# Minibinder edits against a Streptomyces SsgA family regulator

The binder covered a surface of the Streptomyces SsgA family sporulation/cell division regulator where a helix near the C-terminus lies beside strands and loops. Hydrophobic side chains ran along that helix, with charged ones around them. The binder itself had 65 residues in three helices.

Target sequence: MSTNHIVQGGGFAADSGTTELELDCHVVMGQDCCLTLRLRFIYRMSDPYVVRLEFPSGSPDLPPVVWELSRELLWEGIRRPAGLGSVRIWPPCCRCGGGQLRILLKEAEETALLEVPFSKLYVWLVSDSFGLVPMGTESRLIEWDAVVRRLRDDR

Starting binder: SADELFEEFIEEIEENLGDIDKMIEIARAFIREVRRSGFPPEEKRRLIRIAERFINVLEAIRRAQ

The predicted pose of the binder on its target:
């Protein structure tokens, strides 16, 4: 029942719950460098339109590199090729995919292509993240004072 | 200054809370002003990212209505 109550917190909505998934993903960098990195996908009720993606920094003293992905874009990209701004997402290709979802992240001069285990990401998104906040119901969590507070905090 | 421009953006949003179309218009105008500015490229990217994220949320709210 707690997931049906607005809980005070940060972001655009009241904070009450979080779910996360860690996955080993292939990451292709712009000079044909390919790494396997353990990435974290994080969904919070306090920011219900966003999936936060964290890359390890390699040092415990440094914060992770963070991308914020539209949850709606991720849901669309799991089913068909989709893009929004600096993010593009493709479902697995039946001929060559090997069960990998692809995410292209491009900002300034940095480009990363991620190959993400599709089944694990799909189950987490649909079961865990939609379990916290069903897709399409995010607006019920909006508190306009929190929206202004988030805009100021993002400055 | 970038701080002054951002504060003006926030004030306009506060004056129009709940009016989804107006808030989107305000955020788009803010992005245009940032793009025309002489601010450092990193500052521009950061400000535009904030406004674009906000617009995406507003558009999602609008679609749900």
């Amino acid at each position: 029942m707690s997931t049906n109550h607005i809980v005070q917190g940060g972001g655009f909505a009241a904070d009450s719950g979080t779910t996360e998934l860690e996955l080993d993903c292939h990451v292709v960098m712009g000079q044909d460098c390919c790494l396997t990195l353990r990435l974290r996908f994080i969904y919070r009720m306090s920011d219900p339109y966003v999936v936060r993606l964290e890359f390890p920094s390699g040092s415990p003293d440094l914060p992770p590199v963070v991308w914020e992905l539209s949850r709606e874009l991720l849901w669309e990209g799991i089913r068909r090729p989709a893009g929004l701004g600096s993010v593009r997402i493709w479902p697995p290709c039946c001929r060559c995919g090997g069960g990998q979802l692809r995410i292209l992240l491009k900002e300034a001069e940095e480009t990363a292509l991620l190959e993400v285990p599709f089944s694990k990401l799909y189950v987490w998104l649909v079961s865990d993240s939609f379990g916290l906040v069903p897709m399409g119901t995010e607006s019920r969590l909006i508190e306009w004072d929190a929206v202004v507070r988030r805009l100021r905090d993002d400055r | 200054s970038a701080d002054e421009l951002f504060e003006e953006f926030i004030e306009e949003i506060e004056e129009n809370l709940g009016d989804i179309d107006k808030m989107i218009e305000i955020a788009r105008a803010f992005i245009r002003e940032v793009r025309r500015s002489g601010f450092p490229p990193e500052e521009k990217r950061r400000l535009i990212r904030i406004a674009e994220r906000f617009i995406n949320v507003l558009e999602a709210i609008r679609r749900a209505q």

All structures and binding effects described here, however plausible, were computed rather than measured.

At the start, binder helix 1 lay against target Val148, Leu151, Arg152 and Arg155. The following loop and the beginning of helix 2 met target Trp144, while helix 3 stretched from target Arg155 across to Tyr49 and Glu72. Each mutant was built on the baseline, meaning the best design up to that point, and compared with it.

## Helices 1 and 3 along the hydrophobic strip

Carrying I10V, the binder formed a predicted interaction with the target that roughly matched that of the baseline. Binder Ile10 had rested against target Leu151 and Arg152, and valine reached both, while binder Phe9 picked up a contact with Leu151. Valine is also branched and nonpolar, so the missing methyl group apparently mattered little. The starting design remained the baseline.

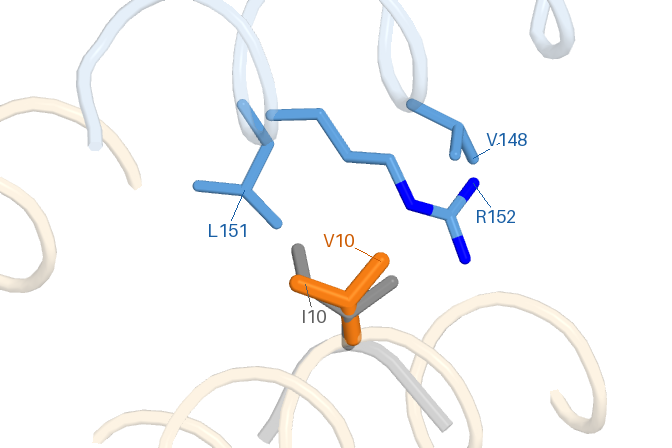
I10V beside target Val148, Leu151 and Arg152, with the old side chain in gray, the new one in orange and target residues in blue. In every panel, a dashed line is a polar contact in that particular model; the text follows the consensus of the predictions, so the two can differ.

I50Y gave what was likely a poorer binder than the baseline. Ile50, in binder helix 3, had lain against target Asp154. With tyrosine there, the complex could not be modelled reliably, so no new contacts could be read. The ring may have been too bulky for the space. Ile50 was kept.

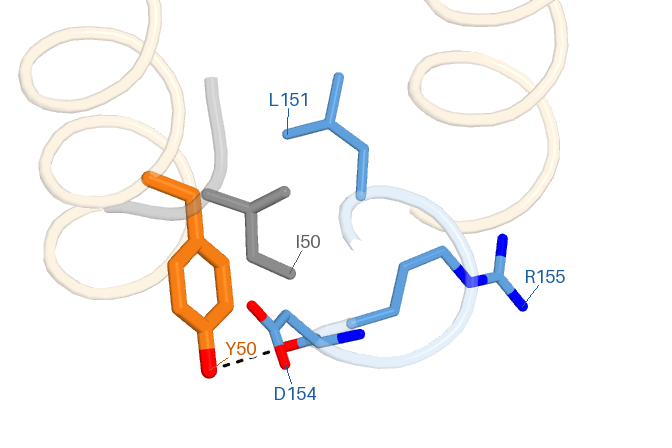
I50Y with target Leu151, Asp154 and Arg155.

When F54V+A60V was applied, predicted binding went down. In binder helix 3, Phe54 had touched target Phe12, Val147 and Leu151, and Ala60 had sat against target Tyr49. The mutant had no dependable placement on the target. Removing a large ring from the hydrophobic strip and adding bulk at a close approach were both possible causes, and neither edit was retained.

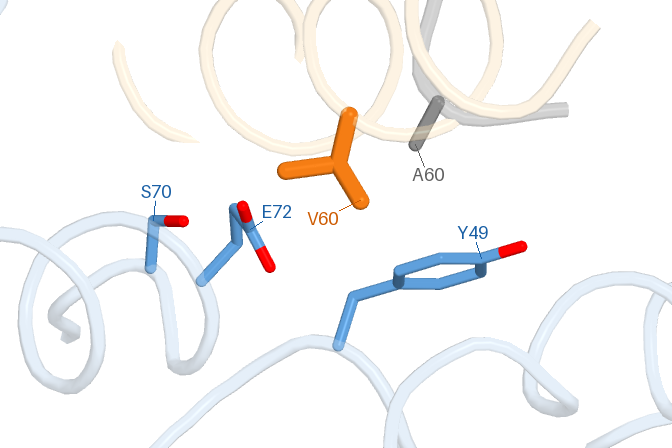
The A60V edit with target Tyr49, Ser70 and Glu72.

With L17W+I61Y, the modelled interaction was weaker than that of the baseline. Binder Leu17, in the loop after helix 1, had contacted target Trp144 and Val148, and binder Ile61 had fitted among target Tyr49, Ile142 and Trp144. How this mutant docked was also uncertain. Two new rings around Trp144 may have crowded it, although their effects could not be separated. The baseline stood.

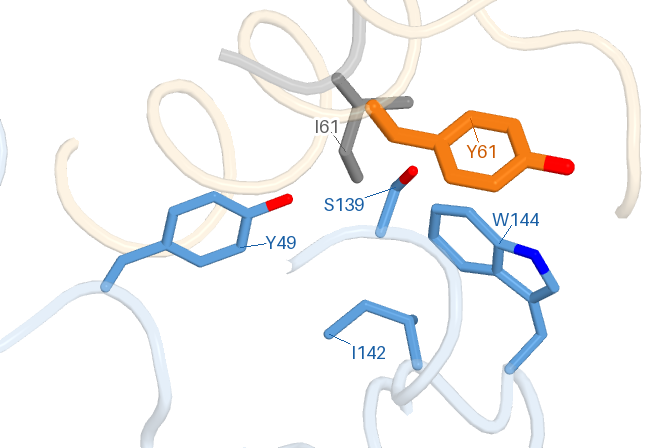
The I61Y edit with target Tyr49, Ser139, Ile142 and Trp144.

## The end of helix 3 and the edges of the site

R63F produced what was likely a far better binder than the baseline. Arg63, near the end of binder helix 3, had formed a salt bridge with target Glu72. Phenylalanine instead lay against target Glu72, Leu73 and Leu84. An exposed salt bridge often contributes little because water competes for both charges, so covering the leucines with a ring probably accounted for the gain.

The binder also shifted on the target. Its Phe9 reached target Leu151, its Leu17 left target Val148, and its Val57 left target Tyr49. The move brought like charges together too, with binder Glu52 near target Glu107 and binder Arg53 near target Arg52. This mutant became the baseline.

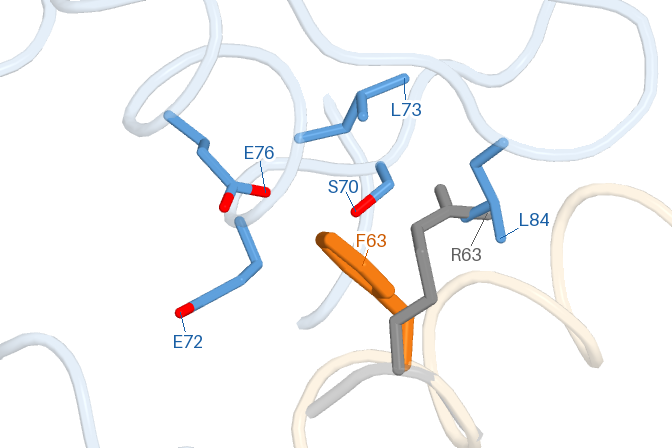
R63F with target Ser70, Glu72, Leu73, Glu76 and Leu84, the old binder laid onto the new pose.

Applying A2L+E59Y lowered predicted binding. Position 2, at the start of the binder, only grazed target Arg155 as either alanine or leucine. In helix 3, binder Glu59 had rested on target Leu84, and tyrosine kept that contact and extended to target Gly85. The contacts did not explain the loss or show which edit caused it, and both were dropped.

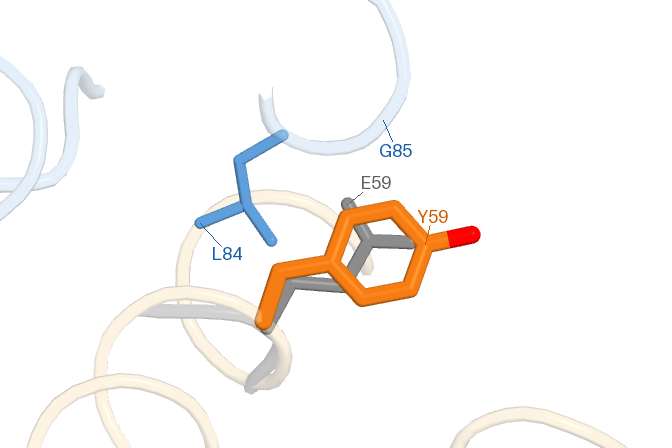
The E59Y edit with target Leu84 and Gly85.

Carrying I20P, the binder had a computed interaction about as strong as that of the baseline. Binder Ile20 had leaned on target Trp144, which proline only brushed. This suggested that the contact was dispensable. Proline is often tolerated in the first turn of a helix, and this position lay at the start of helix 2. With no gain, Ile20 stayed.

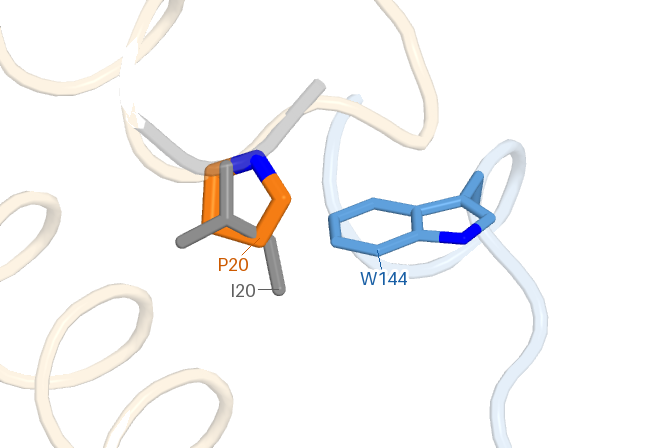
I20P beside target Trp144.

A60K likely made a poorer binder than the baseline. Binder Ala60 had sat against target Tyr49 and Ser70, whereas lysine found no lasting contact and the binder moved. In the new position, binder Gly18 made a backbone hydrogen bond to target Ser139, and binder Arg62 and Phe63 reached target Tyr49 and Val50, respectively. Binder Arg53 left target Val66, and the like-charge pairings with target Arg52 and Glu107 disappeared. A long, charged side chain seemed not to fit where alanine had, and the edit was discarded.

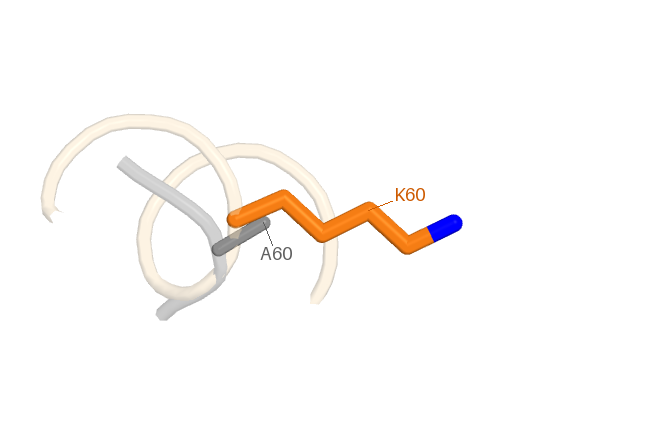
A60K, with the old binder laid onto the new pose and no target residue close enough to be drawn.

When E52H+A60V was applied, predicted binding fell sharply. Histidine removed the charge that binder Glu52 had held near target Glu107, but made no consistent contact of its own. Valine at position 60 still met target Tyr49 and Ser70, while binder Arg53 lost target Val66 and binder Val57 lost target Glu68. The larger valine may have lifted helix 3 off the strands, though the histidine could also have been responsible. Neither edit was carried forward.

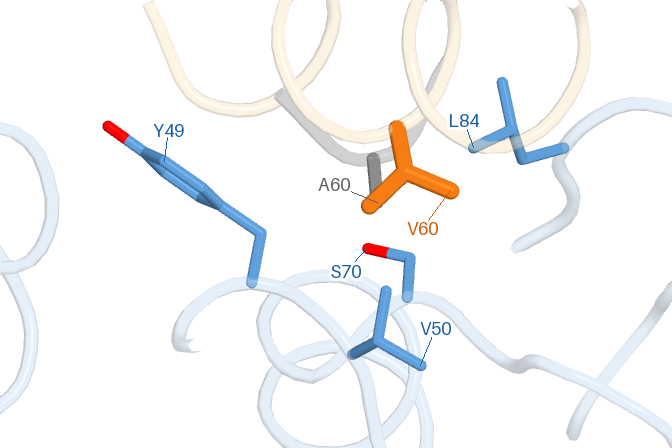
The A60V edit with target Tyr49, Val50, Ser70 and Leu84.

## The face against Leu151 and Arg155

With F9I, the binder formed a weaker predicted interaction than the baseline did. Phe9, in binder helix 1, had reached target Leu151, but isoleucine did not stay in touch with the target. The shorter side chain probably could not span the gap, so Phe9 was kept.

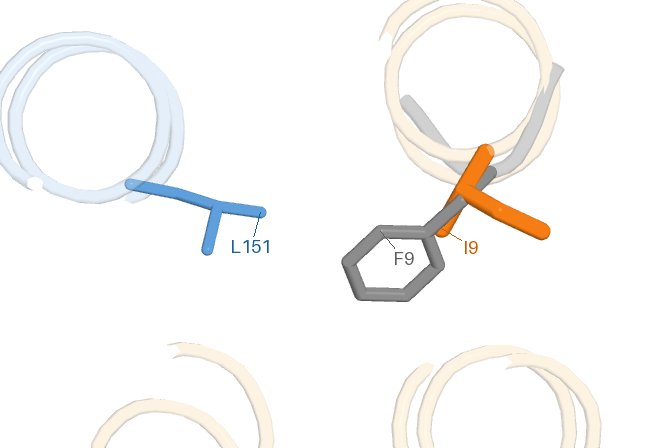
F9I beside target Leu151.

The I10R mutant was likely a poorer binder than the baseline. Arginine preserved Ile10's contact with target Leu151 but put a positive charge next to target Arg152, and the salt bridge from binder Glu14 to Arg152 was lost. Binder Arg46 and Arg53 also came near target Arg155 and Arg150, respectively. Binder Leu17 regained target Val148, while binder Leu58 lost target Trp144. Since valine had been tolerated here, charge repulsion and extra length were the likely problems. Ile10 remained.

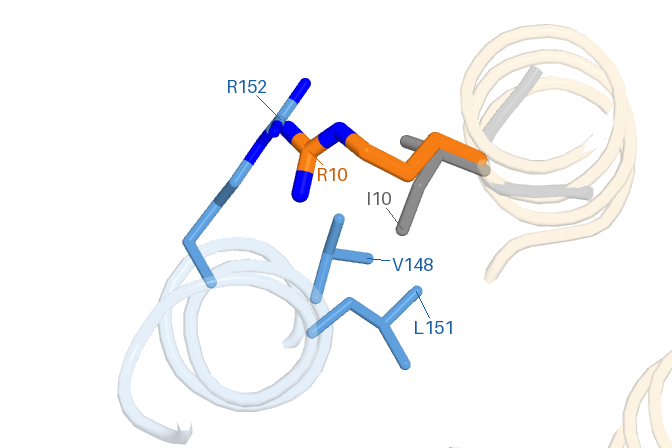
I10R with target Val148, Leu151 and Arg152.

With D3Y+F6Y applied, computed binding went down. Binder Asp3 gave up its salt bridge to target Arg155 for a simple contact by the tyrosine. Binder Phe6 had lain against Arg155, and Tyr6 did too, also touching target Leu151 and hydrogen bonding to its backbone.

Around them, binder Glu7 gained a salt bridge to target Arg155, and binder Ile13 and Leu17 reached target Leu151 and Val148, respectively. However, binder Glu43 and Leu47 lost Arg155, and binder Arg53 lost its salt bridge to target Asp154. The disturbed charge network may have outweighed the new contacts, and the pair was set aside.

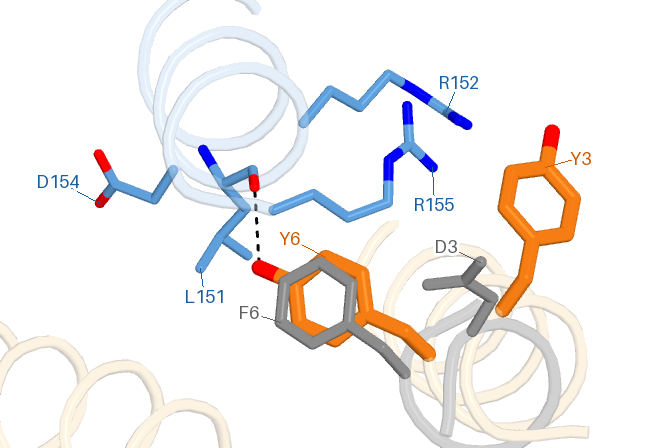
D3Y+F6Y with target Leu151, Arg152, Asp154 and Arg155.

Carrying F54W, the binder had a weaker modelled interaction than the baseline. Tryptophan touched target Val147 and Leu151, just as binder Phe54 had, so the contacts offered no explanation. The larger ring may simply have fitted less well. Phe54 was retained.

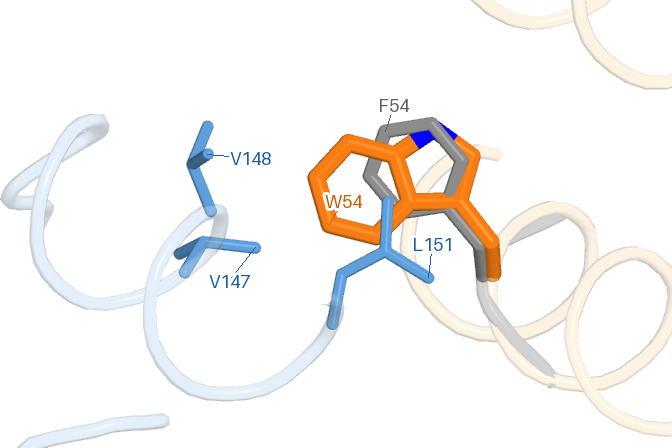
F54W with target Val147, Val148 and Leu151.

A2N was likely a poorer binder than the baseline, even though asparagine made a hydrogen bond to target Arg155, which binder Ala2 had only grazed. The cause was not evident from the contacts, although a hydrogen bond at an exposed helix end may offer little. The baseline did not change.

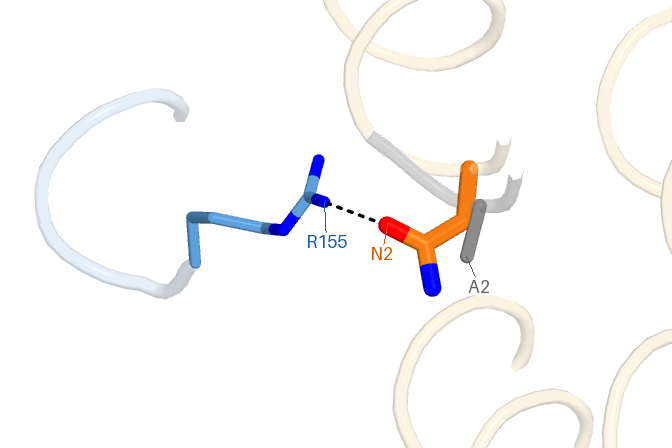
A2N beside target Arg155.

## The loop at Trp144 and helix 3 over the strands

When L17Q was applied, predicted binding went up. In the baseline, binder Leu17 touched target Trp144. Glutamine kept that contact, reached target Val148 and formed a hydrogen bond to target Asp145, although binder Phe54 lost its contact with target Val147. Glutamine probably suited this border between nonpolar and charged surface, because its methylene groups can lie on the former while its amide bonds to the latter. The edit joined R63F in the baseline.

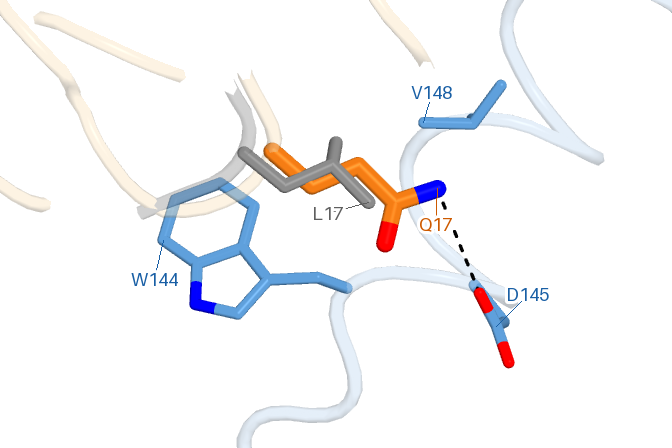
L17Q with target Trp144, Asp145 and Val148.

With E52N+A64G, the predicted interaction was stronger than that of the baseline. Binder Glu52 had pressed against target Glu107, negative against negative, and the neutral asparagine only skimmed it. Binder Ala64 had contacted target Tyr49, whereas glycine made only glancing contact with Tyr49 and Glu72, and binder Ile61 gained a contact with target Ile142.

Relief of repulsion was a plausible contributor, as was extra room at the end of helix 3. Neither edit was tested alone, and the earlier E52H+A60V mutant had also removed this charge yet fared far worse in the predictions. Both edits entered the baseline.

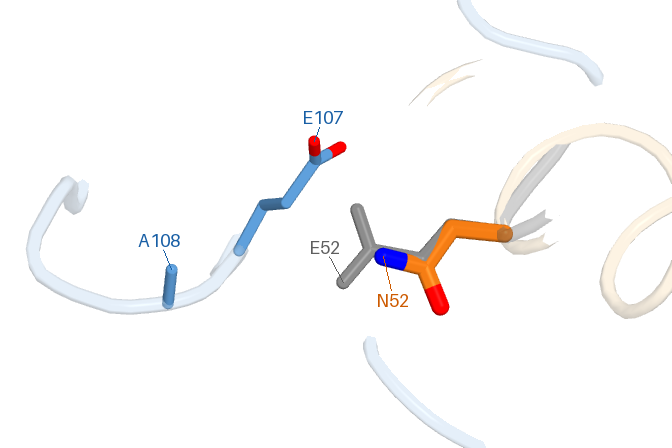
The E52N edit with target Glu107 and Ala108.

## Close contacts at Leu151 and Tyr49

F54I gave what was likely a far poorer binder than the baseline. Binder Phe54 had rested on target Leu151, and isoleucine touched both Leu151 and Val147. Binder Ile13 and Val57 gained contacts with target Leu151 and Arg150, respectively, while binder Phe6 lost target Arg152. These changes did not account for so large a drop. Together with F54W, the result suggested that phenylalanine's particular size and flat shape mattered, and it was kept.

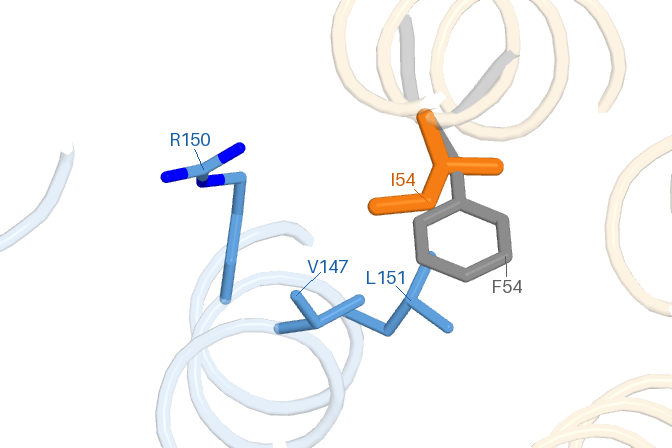
F54I with target Val147, Arg150 and Leu151.

Applying F6Y on its own sent predicted binding steeply down. Binder Phe6 had lain against target Arg152 and Arg155. Tyrosine kept Arg155 and again hydrogen bonded to the backbone of target Leu151, but lost Arg152. Accommodating the hydroxyl may have pulled the ring out of place or cost more in lost hydration than the bond returned. This edit could therefore have contributed to the earlier D3Y+F6Y result as well. Phe6 stayed.

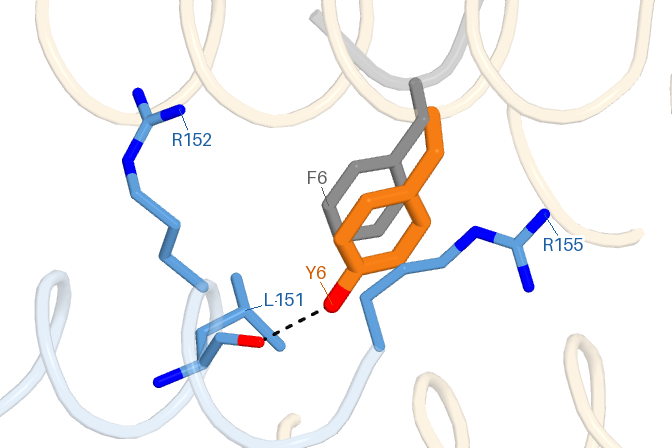
F6Y with target Leu151, Arg152 and Arg155.

Carrying A60S+I61T, the binder formed a far weaker predicted interaction than the baseline. Binder Ala60 had met target Tyr49 and Ser70, and binder Ile61 had contacted target Tyr49, Ile142 and Trp144. The mutant could not be placed on the target with confidence. Two hydroxyl groups on a largely nonpolar patch, along with less bulk at position 61, plausibly loosened this end of helix 3. Neither edit could be singled out, and neither was kept.

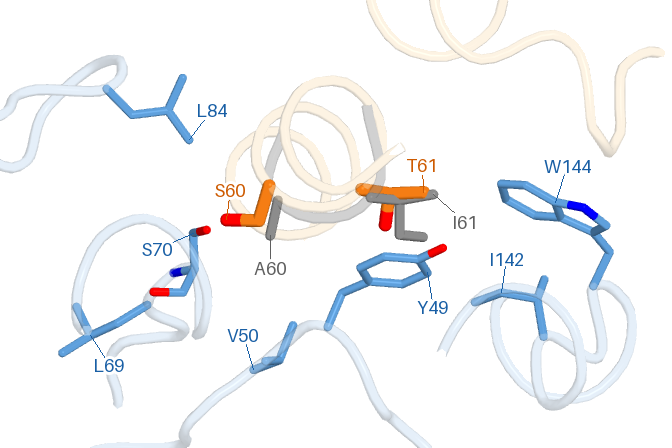
A60S+I61T with target Tyr49, Val50, Leu69, Ser70, Leu84, Ile142 and Trp144, the mutant laid onto the earlier design's pose.

## What the target wants from a binder

The best design overall carried L17Q+E52N+R63F+A64G. It was predicted to bind far better than the starting design, and its interface was modelled with confidence.

Final binder: SADELFEEFIEEIEENQGDIDKMIEIARAFIREVRRSGFPPEEKRRLIRIANRFINVLEAIRFGQ

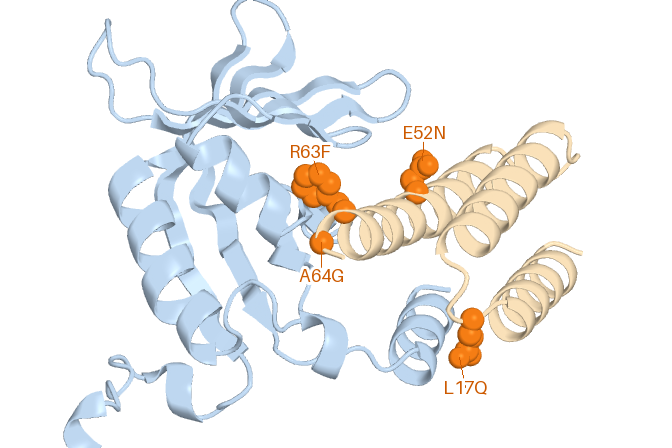
The whole final complex, with the target in pale blue, the binder in pale orange and the side chains that differ from the start as orange spheres.

The predictions favored nonpolar cover at both ends of the site. At one end, that meant phenylalanine at binder position 63, over target Leu73 and Leu84. At the other, it meant phenylalanines at binder positions 6, 9 and 54 and isoleucine or valine at 10, gathered around target Leu151 and Arg152. Binder Ala60 and Ile61 sat against target Tyr49, and every mutant that altered either was predicted to bind less well, though only A60K was tested alone.

At the margins, the predictions favored glutamine at binder position 17, beside target Trp144 and Asp145, and the combination of Asn52 and Gly64. Binder position 20 tolerated proline. The best design also retained acidic partners for the target's arginines, with binder Asp3 and Glu43 facing Arg155 and binder Glu7 and Glu14 facing Arg152.

The changes to avoid, on these predictions, were a positive charge beside target Arg152, a long side chain at binder position 60, tyrosine at 50, and substitutes for the phenylalanines at 6, 9 and 54. An added hydrogen bond was not enough by itself, since those formed by binder Asn2 and Tyr6 both came with weaker predicted binding.